Engineer: The target is a GH18 domain-containing protein from Eubacteriales.

Target sequence: MAEKLQNETILVNGYAYPSIAPETLDAWLPSLTFLSAFSYGFTEDGQIIDLQDENLRLPAREAGVQSLLVLTPLDRQGVFNNQLVKALLENIPAQEQLIENLLQIVRVKGFFGVDFDFEFVYAENRDAYTDLVRRARERLNAAGYLVTVALAPKTSADQPGLLYQGHDYGGMGQAANFALLMTYEWGYT

Starting nanobody: EVQLVESGGGLVQAGGSLRLSCAASGSLSNIRTIGWYRQAPGKQRVVVASIIVNLVTYYSNSVKGRFTISRDNAKNTVYLQMNSLKPEDTAVYYCWLLMRSGEEYWGQGTQVTVSS

Every structure and binding effect discussed here comes from computation rather than experiment.

What does R100S do in the binder's CDR3?

Analyst: Predicted binding is essentially unchanged, so the starting design remains the current lead. Arg100 hydrogen-bonds to the backbone of target Val65 but lies against the similarly charged Arg61. Serine only grazes target Gln66 and Gly110. Relief from repulsion may offset the lost contacts.

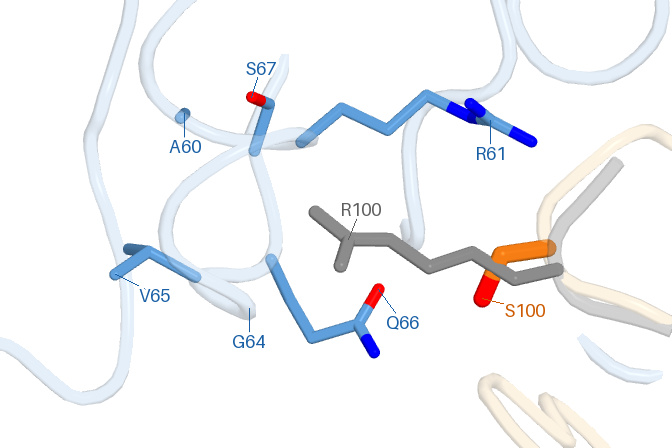
R100S near target Arg61, Val65 and Gln66, with the old side chain gray, the new one orange and target residues blue. Each close-up shows one of several predicted models, with close polar atoms joined by dashes; a bond that most other predictions lack is treated as absent in the text.

Engineer: What about L55E, in CDR2?

Analyst: It is predicted to weaken binding, so Leu55 stays. Leucine rests against target Leu5 and Phe178, a hydrophobic patch that probably suits a carboxylate poorly. The glutamate design has no reliable placement on the target.

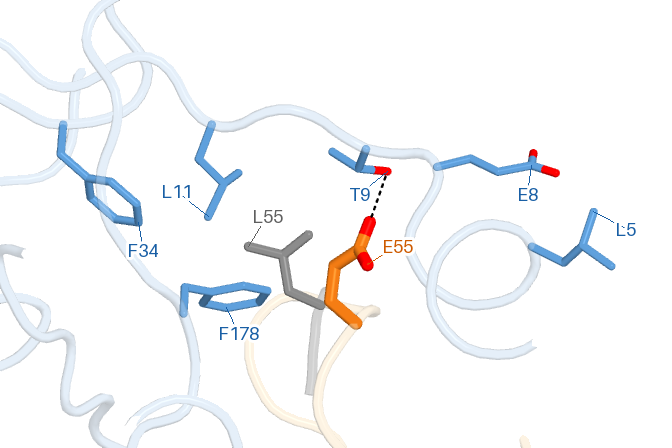
L55E beside target Leu5, Leu11, Phe34 and Phe178.

Engineer: And N54D and V56P in CDR2, together with R100G?

Analyst: That design underperforms badly in silico and is dropped. In the current lead, Val56 contacts target Leu146, Asn177 and Phe178, Asn54 brushes target Leu5, and Arg100 bonds to target Val65. The new arrangement is uncertain. Proline may distort CDR2, but the changes cannot be separated.

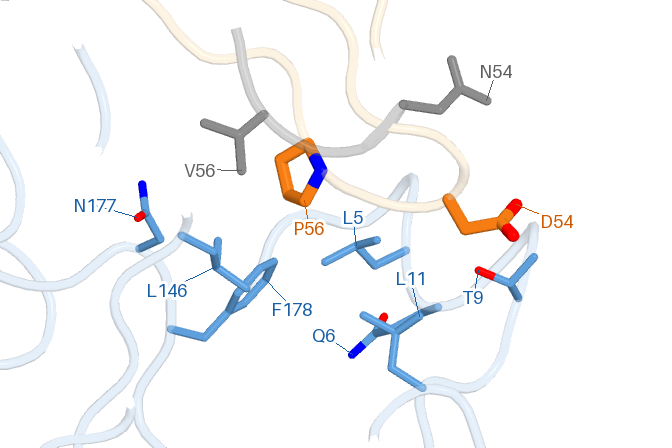
V56P and N54D near target Leu5, Leu146, Asn177 and Phe178.

Engineer: How does I52L fare, also in CDR2?

Analyst: It is expected to reduce affinity sharply, so Ile52 is retained. Isoleucine fits against target Asn141, Gly144, Tyr145 and Leu146, whereas leucine gives no dependable complex. Both are similarly hydrophobic, which suggests that the position of the branch matters.

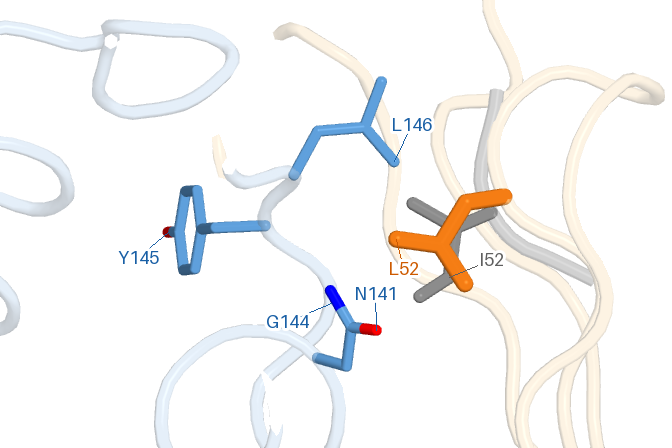
I52L beside target Asn141, Gly144, Tyr145 and Leu146.

Engineer: What happens with S50G in the same loop?

Analyst: Binding is predicted to weaken greatly, and Ser50 stays. Serine hardly reaches target Asn141, and the glycine design cannot be placed with confidence, so contacts don't explain the loss. Glycine might loosen the base of CDR2.

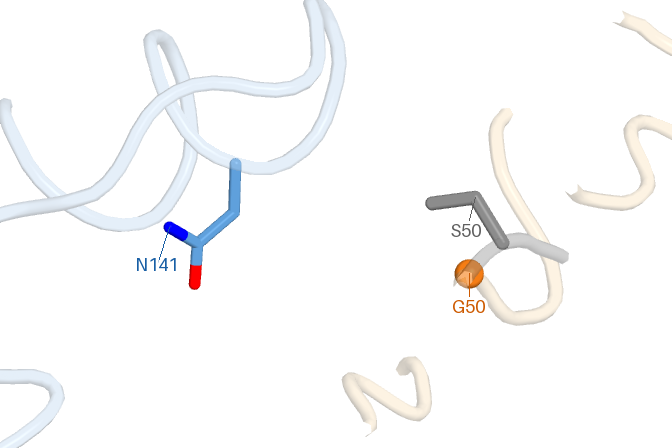
S50G next to target Asn141.

Engineer: What about T33S in CDR1 with T57I in CDR2?

Analyst: The pair is expected to enhance affinity, and this design becomes the current lead. Ser33 keeps threonine's hydrogen bond to the backbone of target Gly144, though not its packing. Thr57 has no persistent contact, while Ile57 lies against target Glu3 and Leu5 and pairs its backbone with that of Glu3.

Elsewhere, binder Leu55 gains a backbone hydrogen bond with target Leu5 and packing against Leu146, and binder Arg32 bonds to target Gln66. Isoleucine may help CDR2 align with the target's N-terminal strand, but neither change is tested alone.

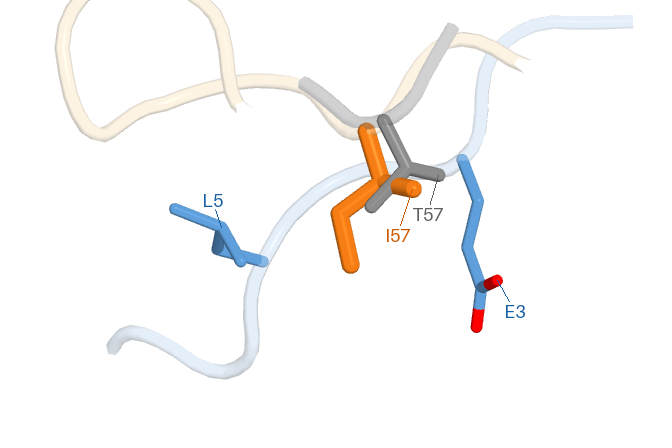
T57I alongside target Glu3 and Leu5.

Engineer: How does R32Q in CDR1 compare?

Analyst: It outperforms the current lead by a wide margin in silico and replaces it. Arg32 hydrogen-bonds to target Gln66 and the backbones of Gly110 and Phe111. Gln32 bonds instead to the backbones of target Phe112 and Gly144, while still resting against Phe112 and Tyr145.

The shorter, neutral amide can both donate and accept hydrogen bonds, and plausibly fits this site better. The gain comes although binder Leu55 loses target Leu146, and binder Arg100 loses target Arg61 and Val65.

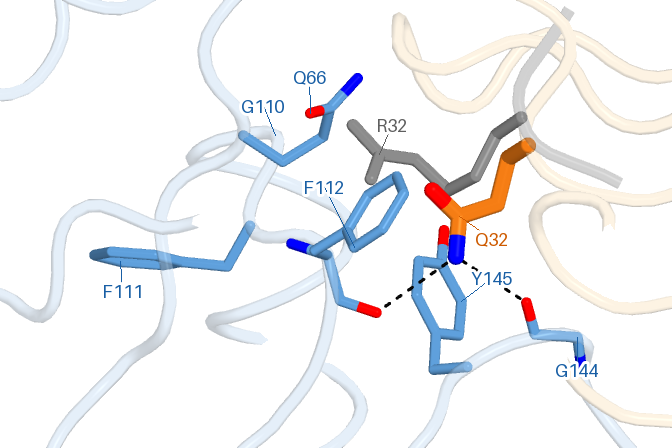
R32Q among target Gln66, Gly110, Phe111, Phe112, Gly144 and Tyr145.

Engineer: What do I52L, V56A and Y59L do together in CDR2?

Analyst: They are predicted to weaken binding severely and are not kept. Leu52 reaches the same target residues as isoleucine here. Ala56 gives up valine's packing against target Ala2, Asn177 and Phe178, merely skimming Leu5 and Leu146. Leu59 loses tyrosine's backbone pairing with target Met1, and binder Tyr58 stops packing against target Glu138. These losses may contribute, although I52L is already damaging alone.

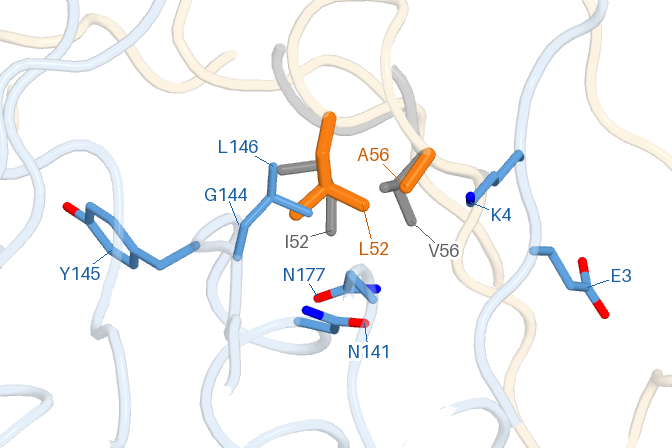
I52L and V56A near target Asn141, Tyr145, Leu146 and Asn177.

Engineer: And I57L with Y59D?

Analyst: Expected affinity falls steeply, so the current lead stands. Binder Ile57 and Tyr59 pair their backbones with target Glu3 and Met1, respectively, and Ile57 contacts target Leu5. No trustworthy complex emerges after the changes. Leucine and especially aspartate favor strands less than the residues they replace, which could undermine that pairing.

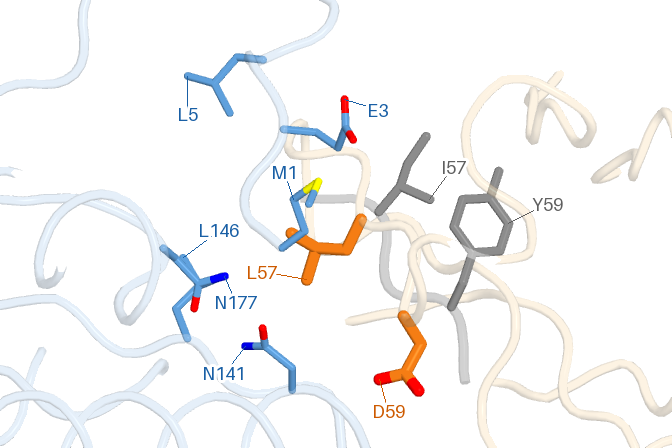
I57L and Y59D near target Met1, Glu3 and Leu5.

Engineer: What about I57W and Y58H, along the same stretch?

Analyst: This design underperforms in silico and is set aside. Trp57 only brushes target Met1, losing isoleucine's contacts with Glu3 and Leu5. Tyr58 hydrogen-bonds to target Glu138 and lies against Glu138, Asn141 and Ala142, of which histidine keeps only Asn141. Tryptophan may be too bulky, histidine too short, or both.

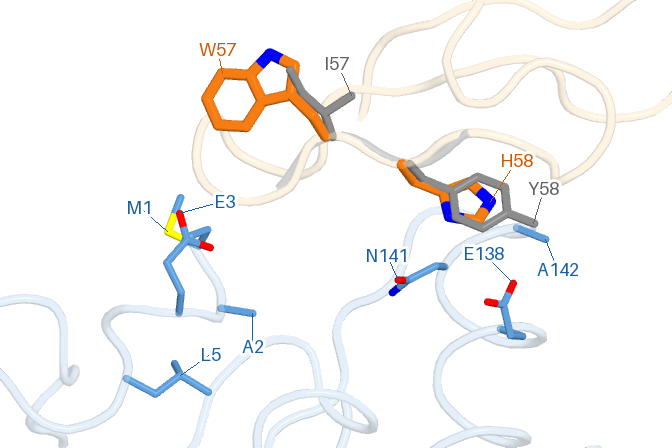
Y58H and I57W near target Met1, Glu3, Glu138 and Asn141.

Engineer: How do I52Q and L55I fare?

Analyst: They are expected to reduce affinity greatly, and neither carries forward. Ile52 covers target Asn141 and Gly144 through Leu146, while Leu55 pairs its backbone with target Leu5 and contacts Leu11 and Phe34. The new contacts cannot be assigned reliably. Given the I52L result, replacing Ile52 with a polar residue is the likelier cause.

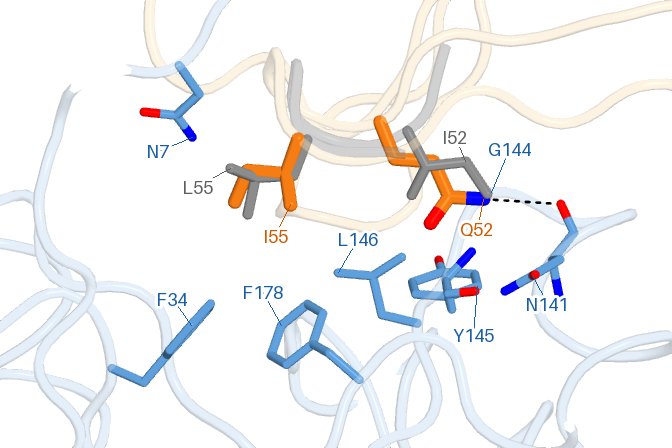
L55I and I52Q near target Phe34, Tyr145, Leu146 and Phe178.

Engineer: What about S33A, V53G and E104D, one in each CDR?

Analyst: Together they are predicted to strengthen binding, making this the current lead. Ala33 loses serine's hydrogen bond but still sits against target Gly144. Gly53 gives up valine's packing against target Phe112 and Leu146, keeping only a glancing contact with Phe112. Where Glu104 has no lasting partner, Asp104 forms a salt bridge with target Arg107.

The backbone of binder Gly102 also bonds to Arg107, and binder Leu55 regains target Leu146, while binder Tyr58 loses target Glu138. Smaller side chains may let the loops settle differently, but no single change can be credited.

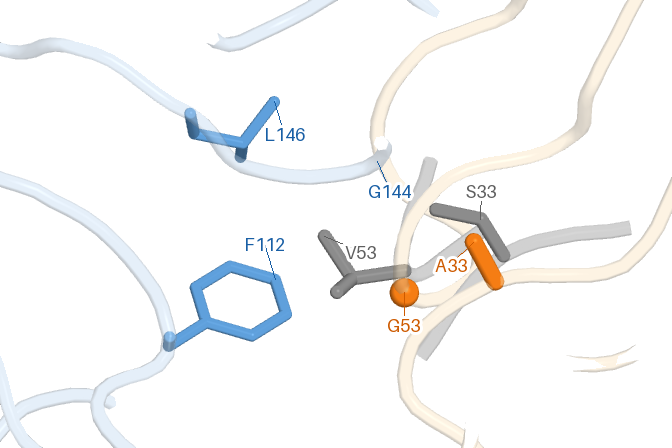
V53G and S33A beside target Phe112, Gly144 and Leu146.

Engineer: What happens with L55I, I57T and R100N?

Analyst: The design ties with the current lead in silico, so it isn't adopted. Ile55 keeps target Phe112 and Phe178 but loses Phe34, Leu146 and the backbone bond with Leu5. Thr57 loses target Glu3 and Leu5, and Asn100, like arginine here, scarcely meets target Gln66 and Gly110. Binder Asp104's salt bridge also disappears. The contacts don't explain why these losses cost so little.

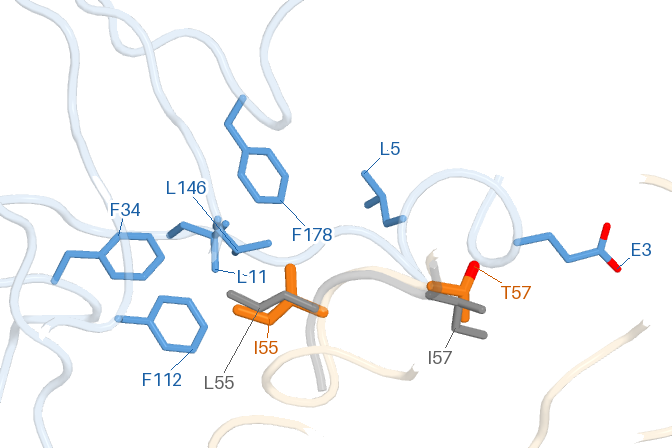
L55I and I57T near target Glu3, Leu5, Phe112 and Phe178.

Engineer: And A33E, Y58S and Y59E?

Analyst: Binding is predicted to weaken drastically, so they are discarded. In the current lead, Ala33 sits against target Gly144, Tyr58 covers target Met1, Asn141 and Ala142, and Tyr59 bonds to target Met1 and touches Glu3. The new design's position is unresolved. Glu33 could crowd the interface, Ser58 offers far less packing surface, and Glu59 might repel target Glu3.

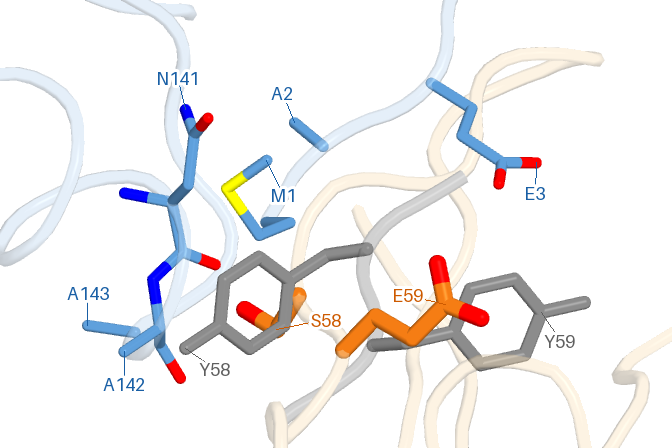
Y58S and Y59E, laid onto the earlier design's pose, near target Met1, Glu3, Asn141 and Ala142.

Engineer: How about N54D, L55I and R100N?

Analyst: Expected affinity stays about level, and the current lead is kept. Asp54 trades a faint contact with target Leu5 for one with Gln6, and Asn100 remains peripheral. Ile55 loses target Phe34 and the Leu5 backbone bond but retains Phe112, Leu146 and Phe178, while binder Tyr58 regains its hydrogen bond to target Glu138. The hydrophobic patch seems to accept either leucine or isoleucine.

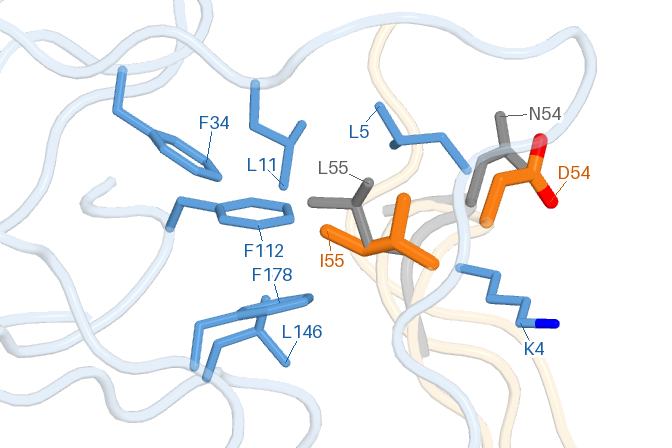
L55I and N54D near target Leu5, Phe112, Leu146 and Phe178.

Engineer: What do S50T and L55Q do?

Analyst: They underperform in silico and are not retained. Thr50 goes from serine's slight touch on target Asn141 to a hydrogen bond with the Ala142 backbone. Gln55 bonds to the backbone of target Leu5 but loses leucine's packing against Phe34, Phe112, Leu146 and Phe178.

Binder Val56 and Leu98 also lose target Asn177 and Gly144, respectively, and binder Ile57 loses its bond with target Glu3. As with L55E, a polar residue on this hydrophobic patch is a plausible cause, though S50T may contribute.

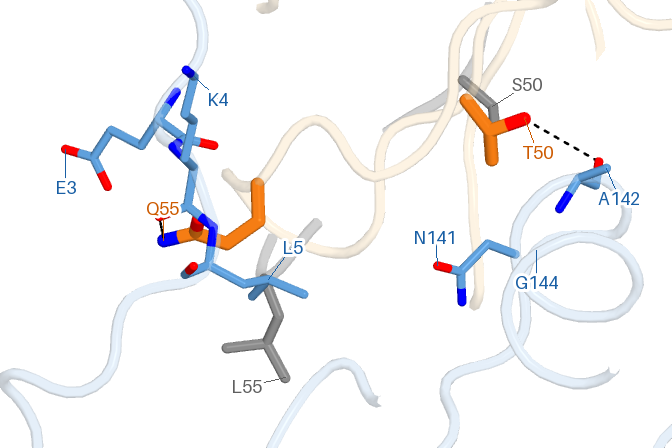
L55Q and S50T, with the old binder laid onto the new pose, near target Leu5, Asn141 and Ala142.

Engineer: Which design is best overall?

Analyst: The current lead, which far outperforms the start in silico. It carries R32Q, T33A (by way of serine), V53G, T57I and E104D, and its interface is predicted with confidence.

Final sequence: EVQLVESGGGLVQAGGSLRLSCAASGSLSNIQAIGWYRQAPGKQRVVVASIIGNLVIYYSNSVKGRFTISRDNAKNTVYLQMNSLKPEDTAVYYCWLLMRSGEDYWGQGTQVTVSS

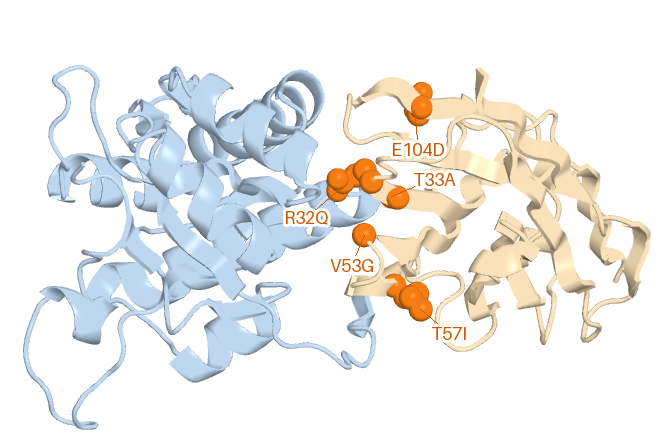
The whole final complex, with the target pale blue, the binder pale orange and side chains that differ from the start as orange spheres.

Engineer: What does this target want from a binder?

Analyst: The predictions favor a close fit around target Phe112 and Asn141 through Leu146. The clearest preferences are binder Gln32, whose amide bonds to the target backbone, and Ile52, which even leucine fails to replace. Binder position 55 favors leucine or isoleucine against the hydrophobic patch around target Phe178, with binder Val56 packing alongside.

In the model, binder Ile57 and Tyr59 pair with the target's N-terminal strand, and Tyr58 lays its ring against target Asn141 and Ala142. Binder Ala33, Gly53 and Asp104 are favored as a group, although a design without the salt bridge to target Arg107 does about as well. Binder position 100 appears tolerant.

The predictions argue against glycine at binder position 50, replacing Ile52, and polar or charged residues at 55. With less certainty, since these changes come in combinations, they also disfavor glutamate at 33, proline or alanine at 56, leucine or tryptophan at 57, and losing the tyrosines at 58 and 59.